Engineer: The target is a YCII-related domain-containing protein: MSTSAPQTPTKLIVLAAFVRDEEGELRPAFEPQECQSEIQAKHRAMLMASGGAYAGVLSWWREADLINGEFGEPVEIYRWGEVPEME

The starting nanobody, numbered sequentially along its chain, is: QVQLVESGGGVVQPGRSLRLSCAASGFTSTIIFMGWYRQAPGKQRELVASIRVVLGRINYADSVKGRFTISRDNSKNTMYLQMNSLKPEDTAVYYCARLSFSSDDPMKVKRYWGQGTQVTVSS

The two are predicted to dock like this:
Amino acid sequence: MSTSAPQTPTKLIVLAAFVRDEEGELRPAFEPQECQSEIQAKHRAMLMASGGAYAGVLSWWREADLINGEFGEPVEIYRWGEVPEME
Amino acid sequence: QVQLVESGGGVVQPGRSLRLSCAASGFTSTIIFMGWYRQAPGKQRELVASIRVVLGRINYADSVKGRFTISRDNSKNTMYLQMNSLKPEDTAVYYCARLSFSSDDPMKVKRYWGQGTQVTVSS
């Protein structure tokens, strides 16, 4: 369909990981990453959780209307360990 | 502080070209989305062209396909919109925008706007 909506998925799928710093504060281990799918995000999150490098791992998605710039509420995909509260 | 500054607008005749630039500064977090929007008088703002940065996808509004090209130069932290074969219907204020993760909260996504640059296509 040459006039159809953009090929972008309607979901913004995110993977984040956290570590404790020297002062005991929970900090992002890296810049959050966008994933191609919920399955990929969950699989990567589970590997990170089992690997021992992080204090916490969190993955979520939210609906994204990039045309209008609107976002839905976050929906959790996977959570392990120490993570910040979702707002 | 985060800034997006558009430039390159102007008044041109139909059929001519313009190249818009969007210079960015102050971003320290992963960029998810970069886009150009436009708003004509009395109309709603519409998305014209976009890049999903991590996924590597570019999309255009149907009204500009084949005429406009979005691109970027990471070394200059600048996004461009090459606008060819301009029509009076392209007259609008053009805004650049980015979506980025918040530097202080990785669970927040923020949208940033530029100030806008006027493009007027008239004979």
């Amino acid at each position: 369909m040459s006039t159809s909506a953009p090929q972008t998925p309607t979901k913004l799928i995110v993977l984040a990981a956290f570590v404790r710093d020297e002062e005991g504060e929970l900090r992002p281990a890296f810049e959050p990453q966008e994933c191609q799918s919920e399955i990929q995000a969950k699989h990567r999150a589970m590997l990170m959780a089992s690997g021992g490098a992080y204090a916490g791992v969190l993955s979520w998605w939210r609906e994204a209307d990039l045309i209008n710039g609107e976002f839905g509420e976050p929906v959790e995909i996977y959570r392990w360990g120490e993570v910040p509260e979702m707002e | 502080q985060v800034q997006l500054v558009e430039s390159g607008g102007g008044v041109v005749q139909p059929g001519r070209s313009l190249r818009l630039s969007c210079a960015a500064s102050g971003f320290t977090s992963t960029i998810i989305f970069m886009g150009w929007y436009r708003q004509a008088p009395g109309k709603q703002r519409e998305l014209v062209a976009s890049i999903r940065v991590v996924l590597g996808r570019i999309n255009y509004a149907d009204s500009v396909k084949g005429r406009f090209t979005i691109s970027r130069d990471n070394s200059k932290n600048t996004m461009y919109l090459q606008m060819n074969s301009l029509k009076p219907e392209d007259t609008a204020v053009y805004y650049c925008a980015r979506l980025s993760f918040s530097s202080d909260d990785p669970m927040k996504v923020k949208r940033y706007w530029g100030q806008g640059t006027q493009v007027t296509v008239s004979s």

Analyst: The structures and binding effects here may be plausible, but all are computed predictions, not measurements.

Engineer: The first design is R52I in the binder's CDR2, where the arginine forms a salt bridge with target E34. What happens?

Analyst: It is predicted to weaken binding, so the starting nanobody remains the baseline. No reliable pose emerges, but isoleucine cannot pair with a carboxylate, and losing that charge pair is the likely cost.

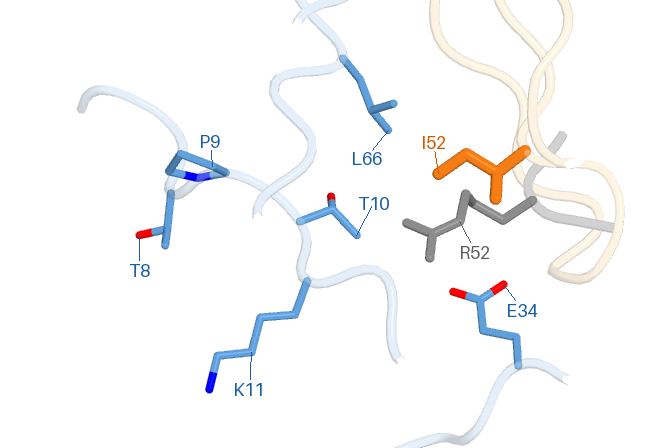
R52I is shown with the old side chain gray, the new one orange, and target residues, including T10, K11 and E34, blue. Here and below, any dashes link polar atoms that lie close in one sampled model; only those that persist from model to model count as bonds in the text.

Engineer: What about F33K in CDR1? The phenylalanine rests against target L66.

Analyst: That is expected to hurt, and F33 stays. The complex is too uncertain to assign new contacts, though a charged lysine is presumably a poor partner for leucine.

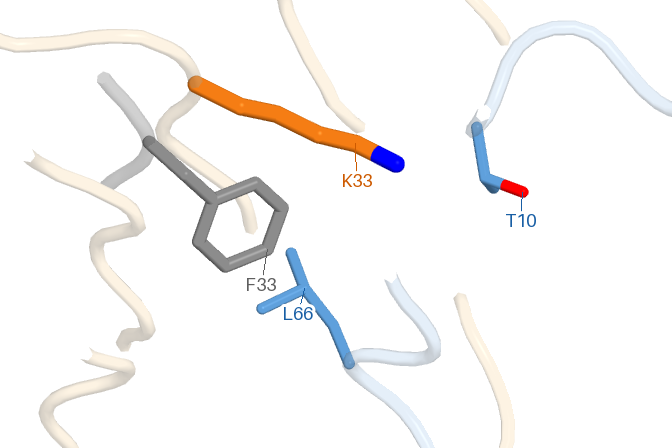
F33K is shown with target T10 and L66.

Engineer: Binder V54, in CDR2, lies against target E34. How does V54D fare?

Analyst: Predicted binding is about the same, so the baseline stands. The aspartate still touches target E34 and hydrogen bonds to its backbone, while binder R52 gains a bond to the target's K11 backbone. Repulsion between the two acids may offset those gains.

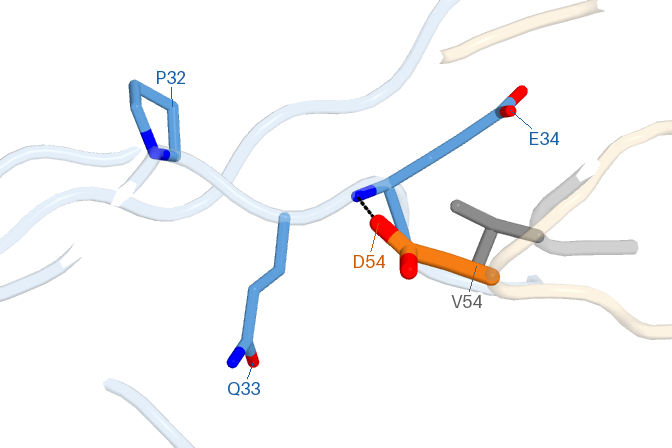
V54D is shown with target P32, Q33 and E34.

Engineer: In CDR3, F101E replaces a ring that contacts target V14 and P32. What follows?

Analyst: The modelled interaction gets weaker, and F101 is retained. The variant cannot be placed with confidence, but a carboxylate probably suits this nonpolar patch poorly.

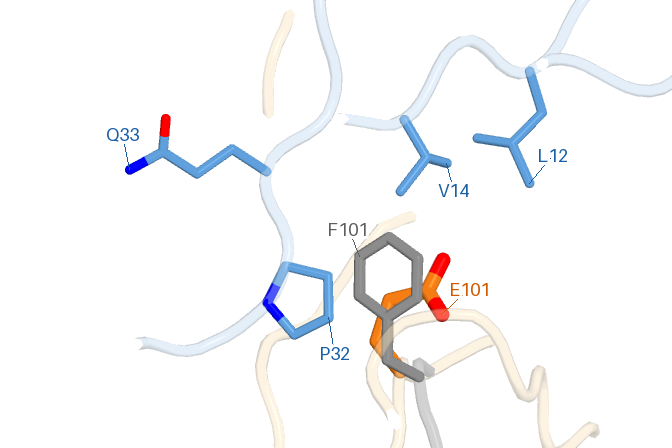
F101E, laid onto the earlier design's pose, is shown with target L12, V14, P32 and Q33.

Engineer: And P106N? That CDR3 proline sits against target F18 and P28.

Analyst: Little change in binding is expected, and it is not adopted. The asparagine meets target P32 instead, perhaps trading one modest contact for another.

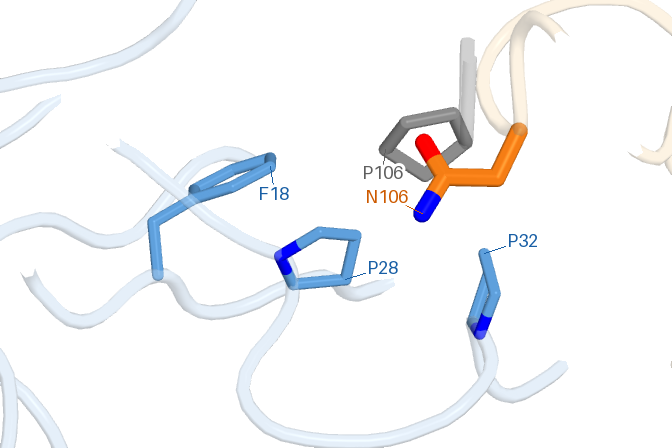
P106N is shown with target F18, P28 and P32.

Engineer: Suppose V54Q and P106G come together, replacing the valine on target E34 and the proline on target F18 and P28.

Analyst: The pair is predicted to strengthen binding and becomes the baseline. The glutamine lies against target Q33, the glycine grazes target P32, and binder R52 gains a hydrogen bond to the target's K11 backbone. A neutral amide may suit this polar edge, and glycine may relax the loop, but neither can be credited alone.

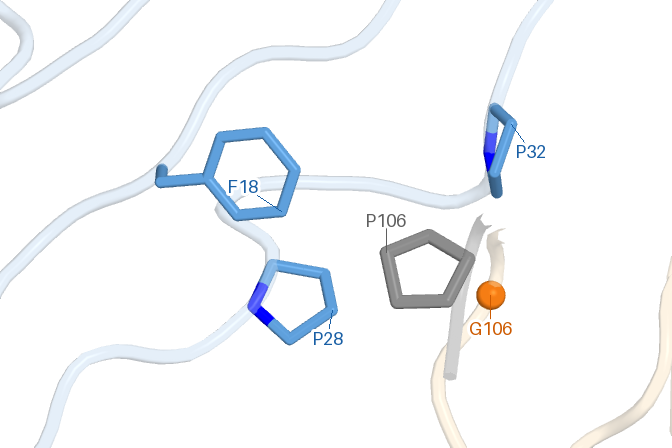
P106G is shown with target F18, P28 and P32.

Engineer: What does K108G do? The CDR3 lysine touches target E87.

Analyst: It is predicted to boost binding and is carried forward. The glycine has no lasting target contact, but the pose shifts. Binder L47 reaches target I67 and binder D104 reaches target P28, while binder Y37 and M107 lose their packing against target L66 and L58, respectively. A more flexible loop may let the nanobody settle differently.

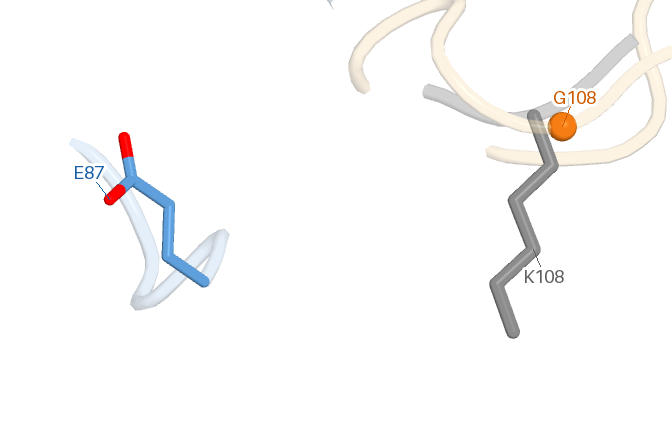
K108G is shown with target E87.

Engineer: In CDR1, T30 touches target E31 and hydrogen bonds to it through both backbone and side chain. How about T30K?

Analyst: The modelled interaction holds roughly steady, so T30 stays. Lysine keeps the packing and backbone bond but loses the side-chain bond, while binder Q54 gains one to the target's E34 backbone. No salt bridge appears, which may be why the added charge brings little.

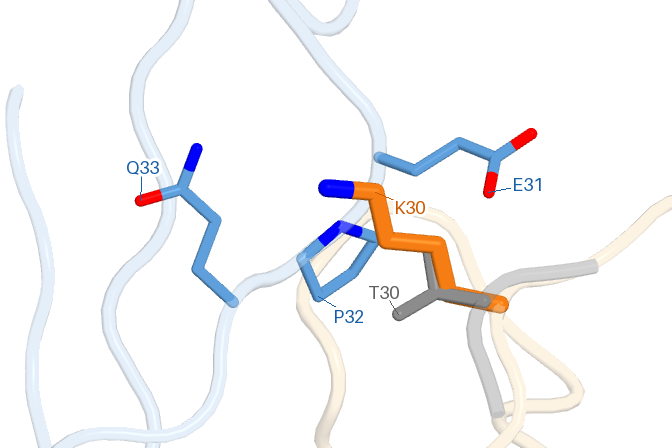
T30K is shown with target E31, P32 and Q33.

Engineer: Binder G106 now only brushes target V14, P32 and W60. What comes of G106L?

Analyst: Predicted binding hardly moves, and glycine remains. Leucine reaches target F18, L58, P84 and M86, and binder M107 regains target L58, but binder L47, Q54 and D104 lose packing. The gains and losses may cancel.

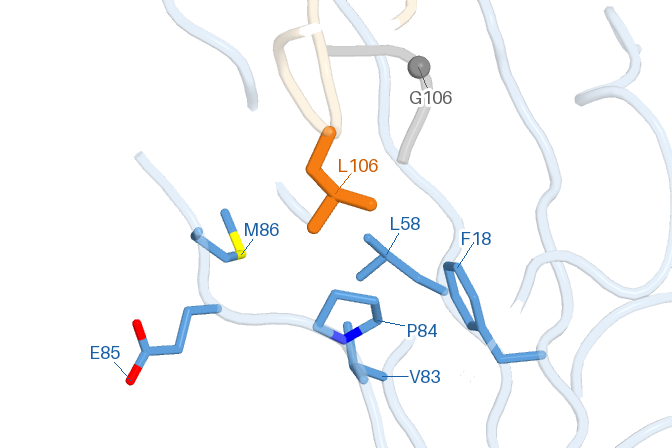
G106L is shown with target F18, L58, P84 and M86, the old binder laid onto the new pose.

Engineer: Take I32F with V109Y. The CDR1 isoleucine contacts target L12, and the CDR3 valine contacts target F71.

Analyst: Together they leave expected binding about level, and neither is kept. The phenylalanine stays on target L12, and the tyrosine spans target L12, R62 and F71. However, binder L99 loses target F71, and binder D104 and D105 also lose contacts, so the larger rings may simply redistribute the packing.

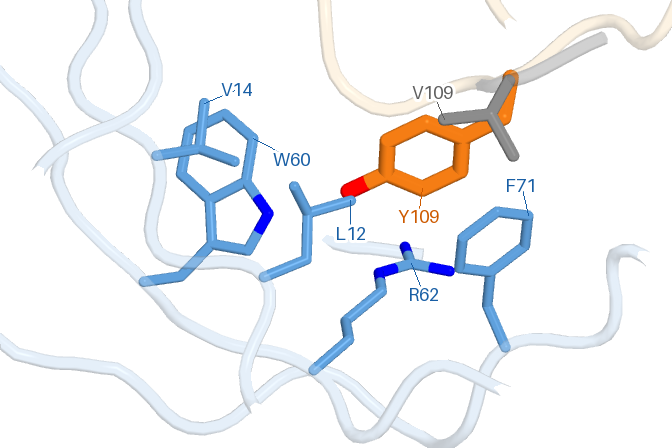
V109Y is shown with target L12, V14, W60, R62 and F71.

Engineer: In the baseline, binder Q54 rests on target E34. What about Q54D?

Analyst: It is predicted to diminish binding sharply, so glutamine stays. Aspartate touches target Q33 and E34 and bonds to the latter's backbone. Binder G106 gains a hydrogen bond to target W60, but binder I32 leaves target L12, and binder R52 and L55 lose hydrogen bonds to target T10 and Q36. Aspartate only matched valine earlier, so glutamine may offer something neither does: polarity without a negative charge beside target E34. The shifted pose could also matter.

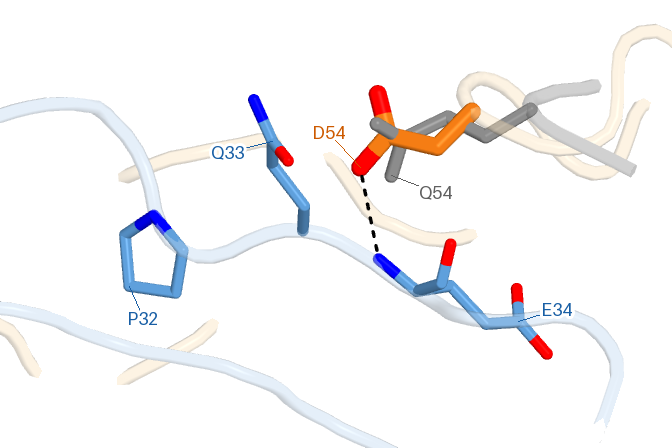
Q54D is shown with target P32, Q33 and E34.

Engineer: R111M replaces a CDR3 arginine that hydrogen bonds to the backbone of target L66. What is the effect?

Analyst: This substitution is expected to help, and it joins the baseline. Methionine only skims target L66, but binder Y37 regains its packing there and binder Q54 bonds to the target's E34 backbone. Other contacts go, including binder L47 on target I67, so the contacts do not clearly explain the gain.

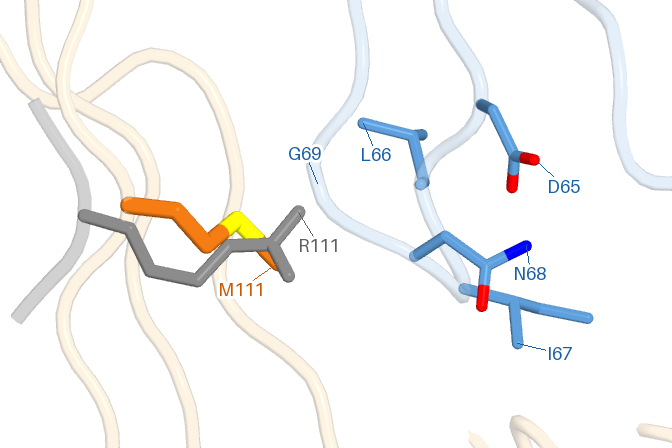
R111M is shown with target D65, L66, I67, N68 and G69.

Engineer: And D105S, where the CDR3 aspartate leans on target F18?

Analyst: Binding is predicted to be essentially unchanged, and the baseline is too. Serine scarcely reaches target F18, suggesting that this contact contributes little.

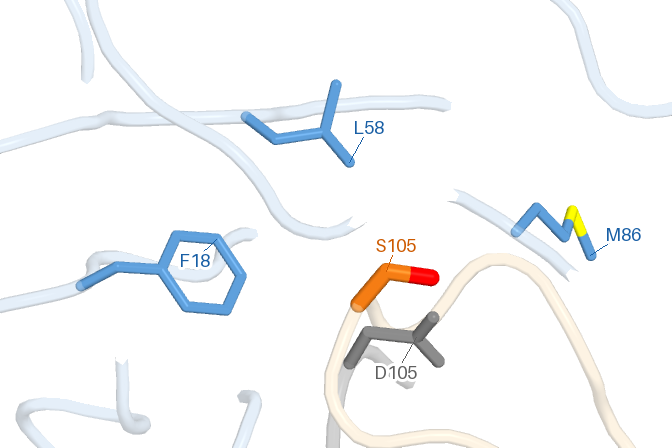
D105S is shown with target F18, L58 and M86.

Engineer: Binder F33 still sits on target L66. How does F33L compare?

Analyst: The two come out about even in predicted binding, so F33 stays. Leucine keeps that contact, though binder Q54 loses its bond to the target's E34 backbone. Given the lysine result, this site seems to need a hydrophobic side chain, not necessarily a ring.

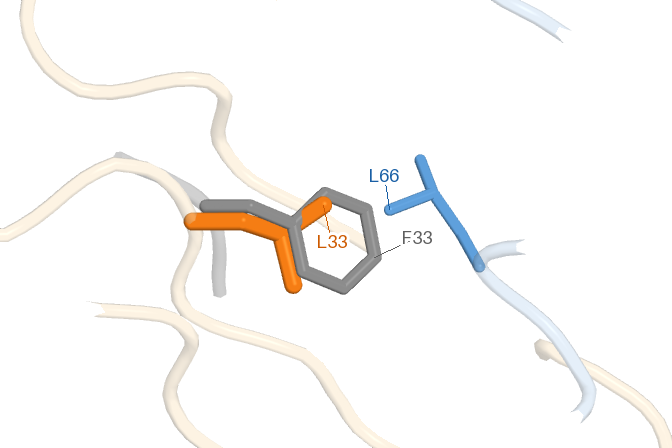
F33L is shown with target L66.

Engineer: What about G106N, at the glycine lightly touching target V14, P32 and W60?

Analyst: No appreciable change is expected, and glycine is kept. Asparagine contacts target P84, and binder V109 picks up target L12. This position appears to tolerate quite different side chains without rewarding them.

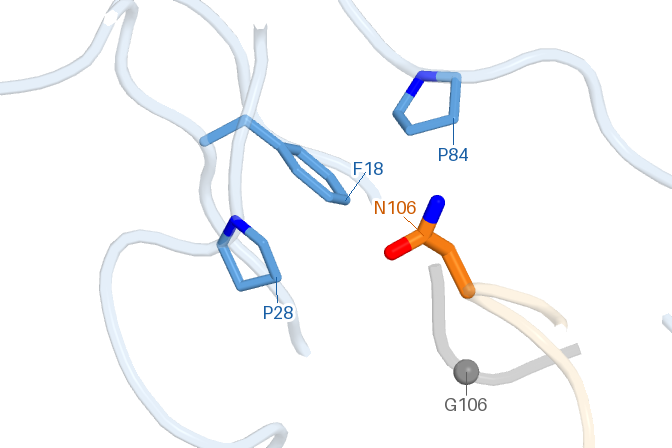
G106N is shown with target F18, P28 and P84, the old binder laid onto the new pose.

Engineer: In CDR3, M107 lies against target W60 and M86, and its backbone hydrogen bonds to target R62. What does M107Y do?

Analyst: The modelled interaction gets stronger, and the substitution is kept. Tyrosine preserves those contacts and adds target L58 and P74, while binder D104 gains target P32. The broad ring probably fills this hydrophobic patch more completely.

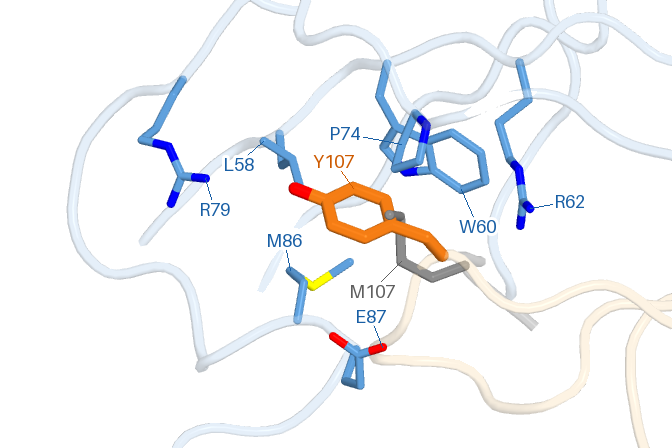
M107Y is shown with target L58, W60, R62, P74 and M86.

Engineer: Which design is best overall?

Analyst: The one carrying V54Q, P106G, M107Y, K108G and R111M, which is predicted to bind far better than the start: QVQLVESGGGVVQPGRSLRLSCAASGFTSTIIFMGWYRQAPGKQRELVASIRVQLGRINYADSVKGRFTISRDNSKNTMYLQMNSLKPEDTAVYYCARLSFSSDDGYGVKMYWGQGTQVTVSS

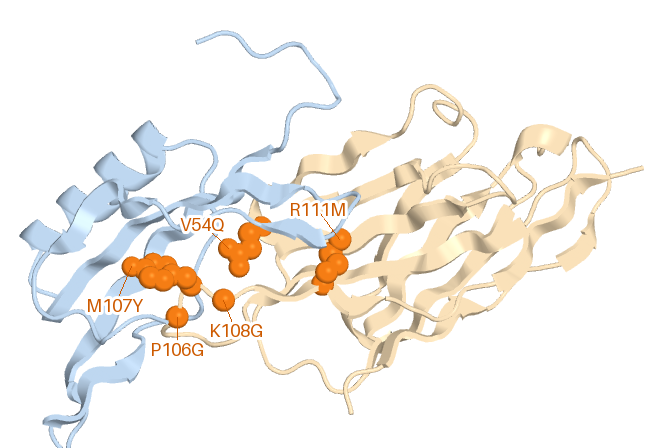
The final complex is shown with the target pale blue, the binder pale orange, and side chains that differ from the start as orange spheres.

Engineer: What does this target want from a binder?

Analyst: The predictions favor broad hydrophobic coverage. That means tyrosine at binder 107 against target L58, W60, P74 and M86, phenylalanine at binder 101 against target V14, P32 and W60, and phenylalanine or leucine at binder 33 against target L66. Binder I32 covers target L12, and binder L99 and V109 cover target F71, though enlarging 32 and 109 together brings no predicted gain.

Around target E34, they favor arginine at binder 52 for the salt bridge and neutral glutamine at 54 for hydrogen bonds to the target backbone. In CDR3, glycine at 108 and methionine at 111 are preferred to the original basic residues, while 105 and 106 are tolerant. They argue against charge at binder 33 or 101, removing the arginine at 52, and especially replacing the glutamine at 54 with aspartate.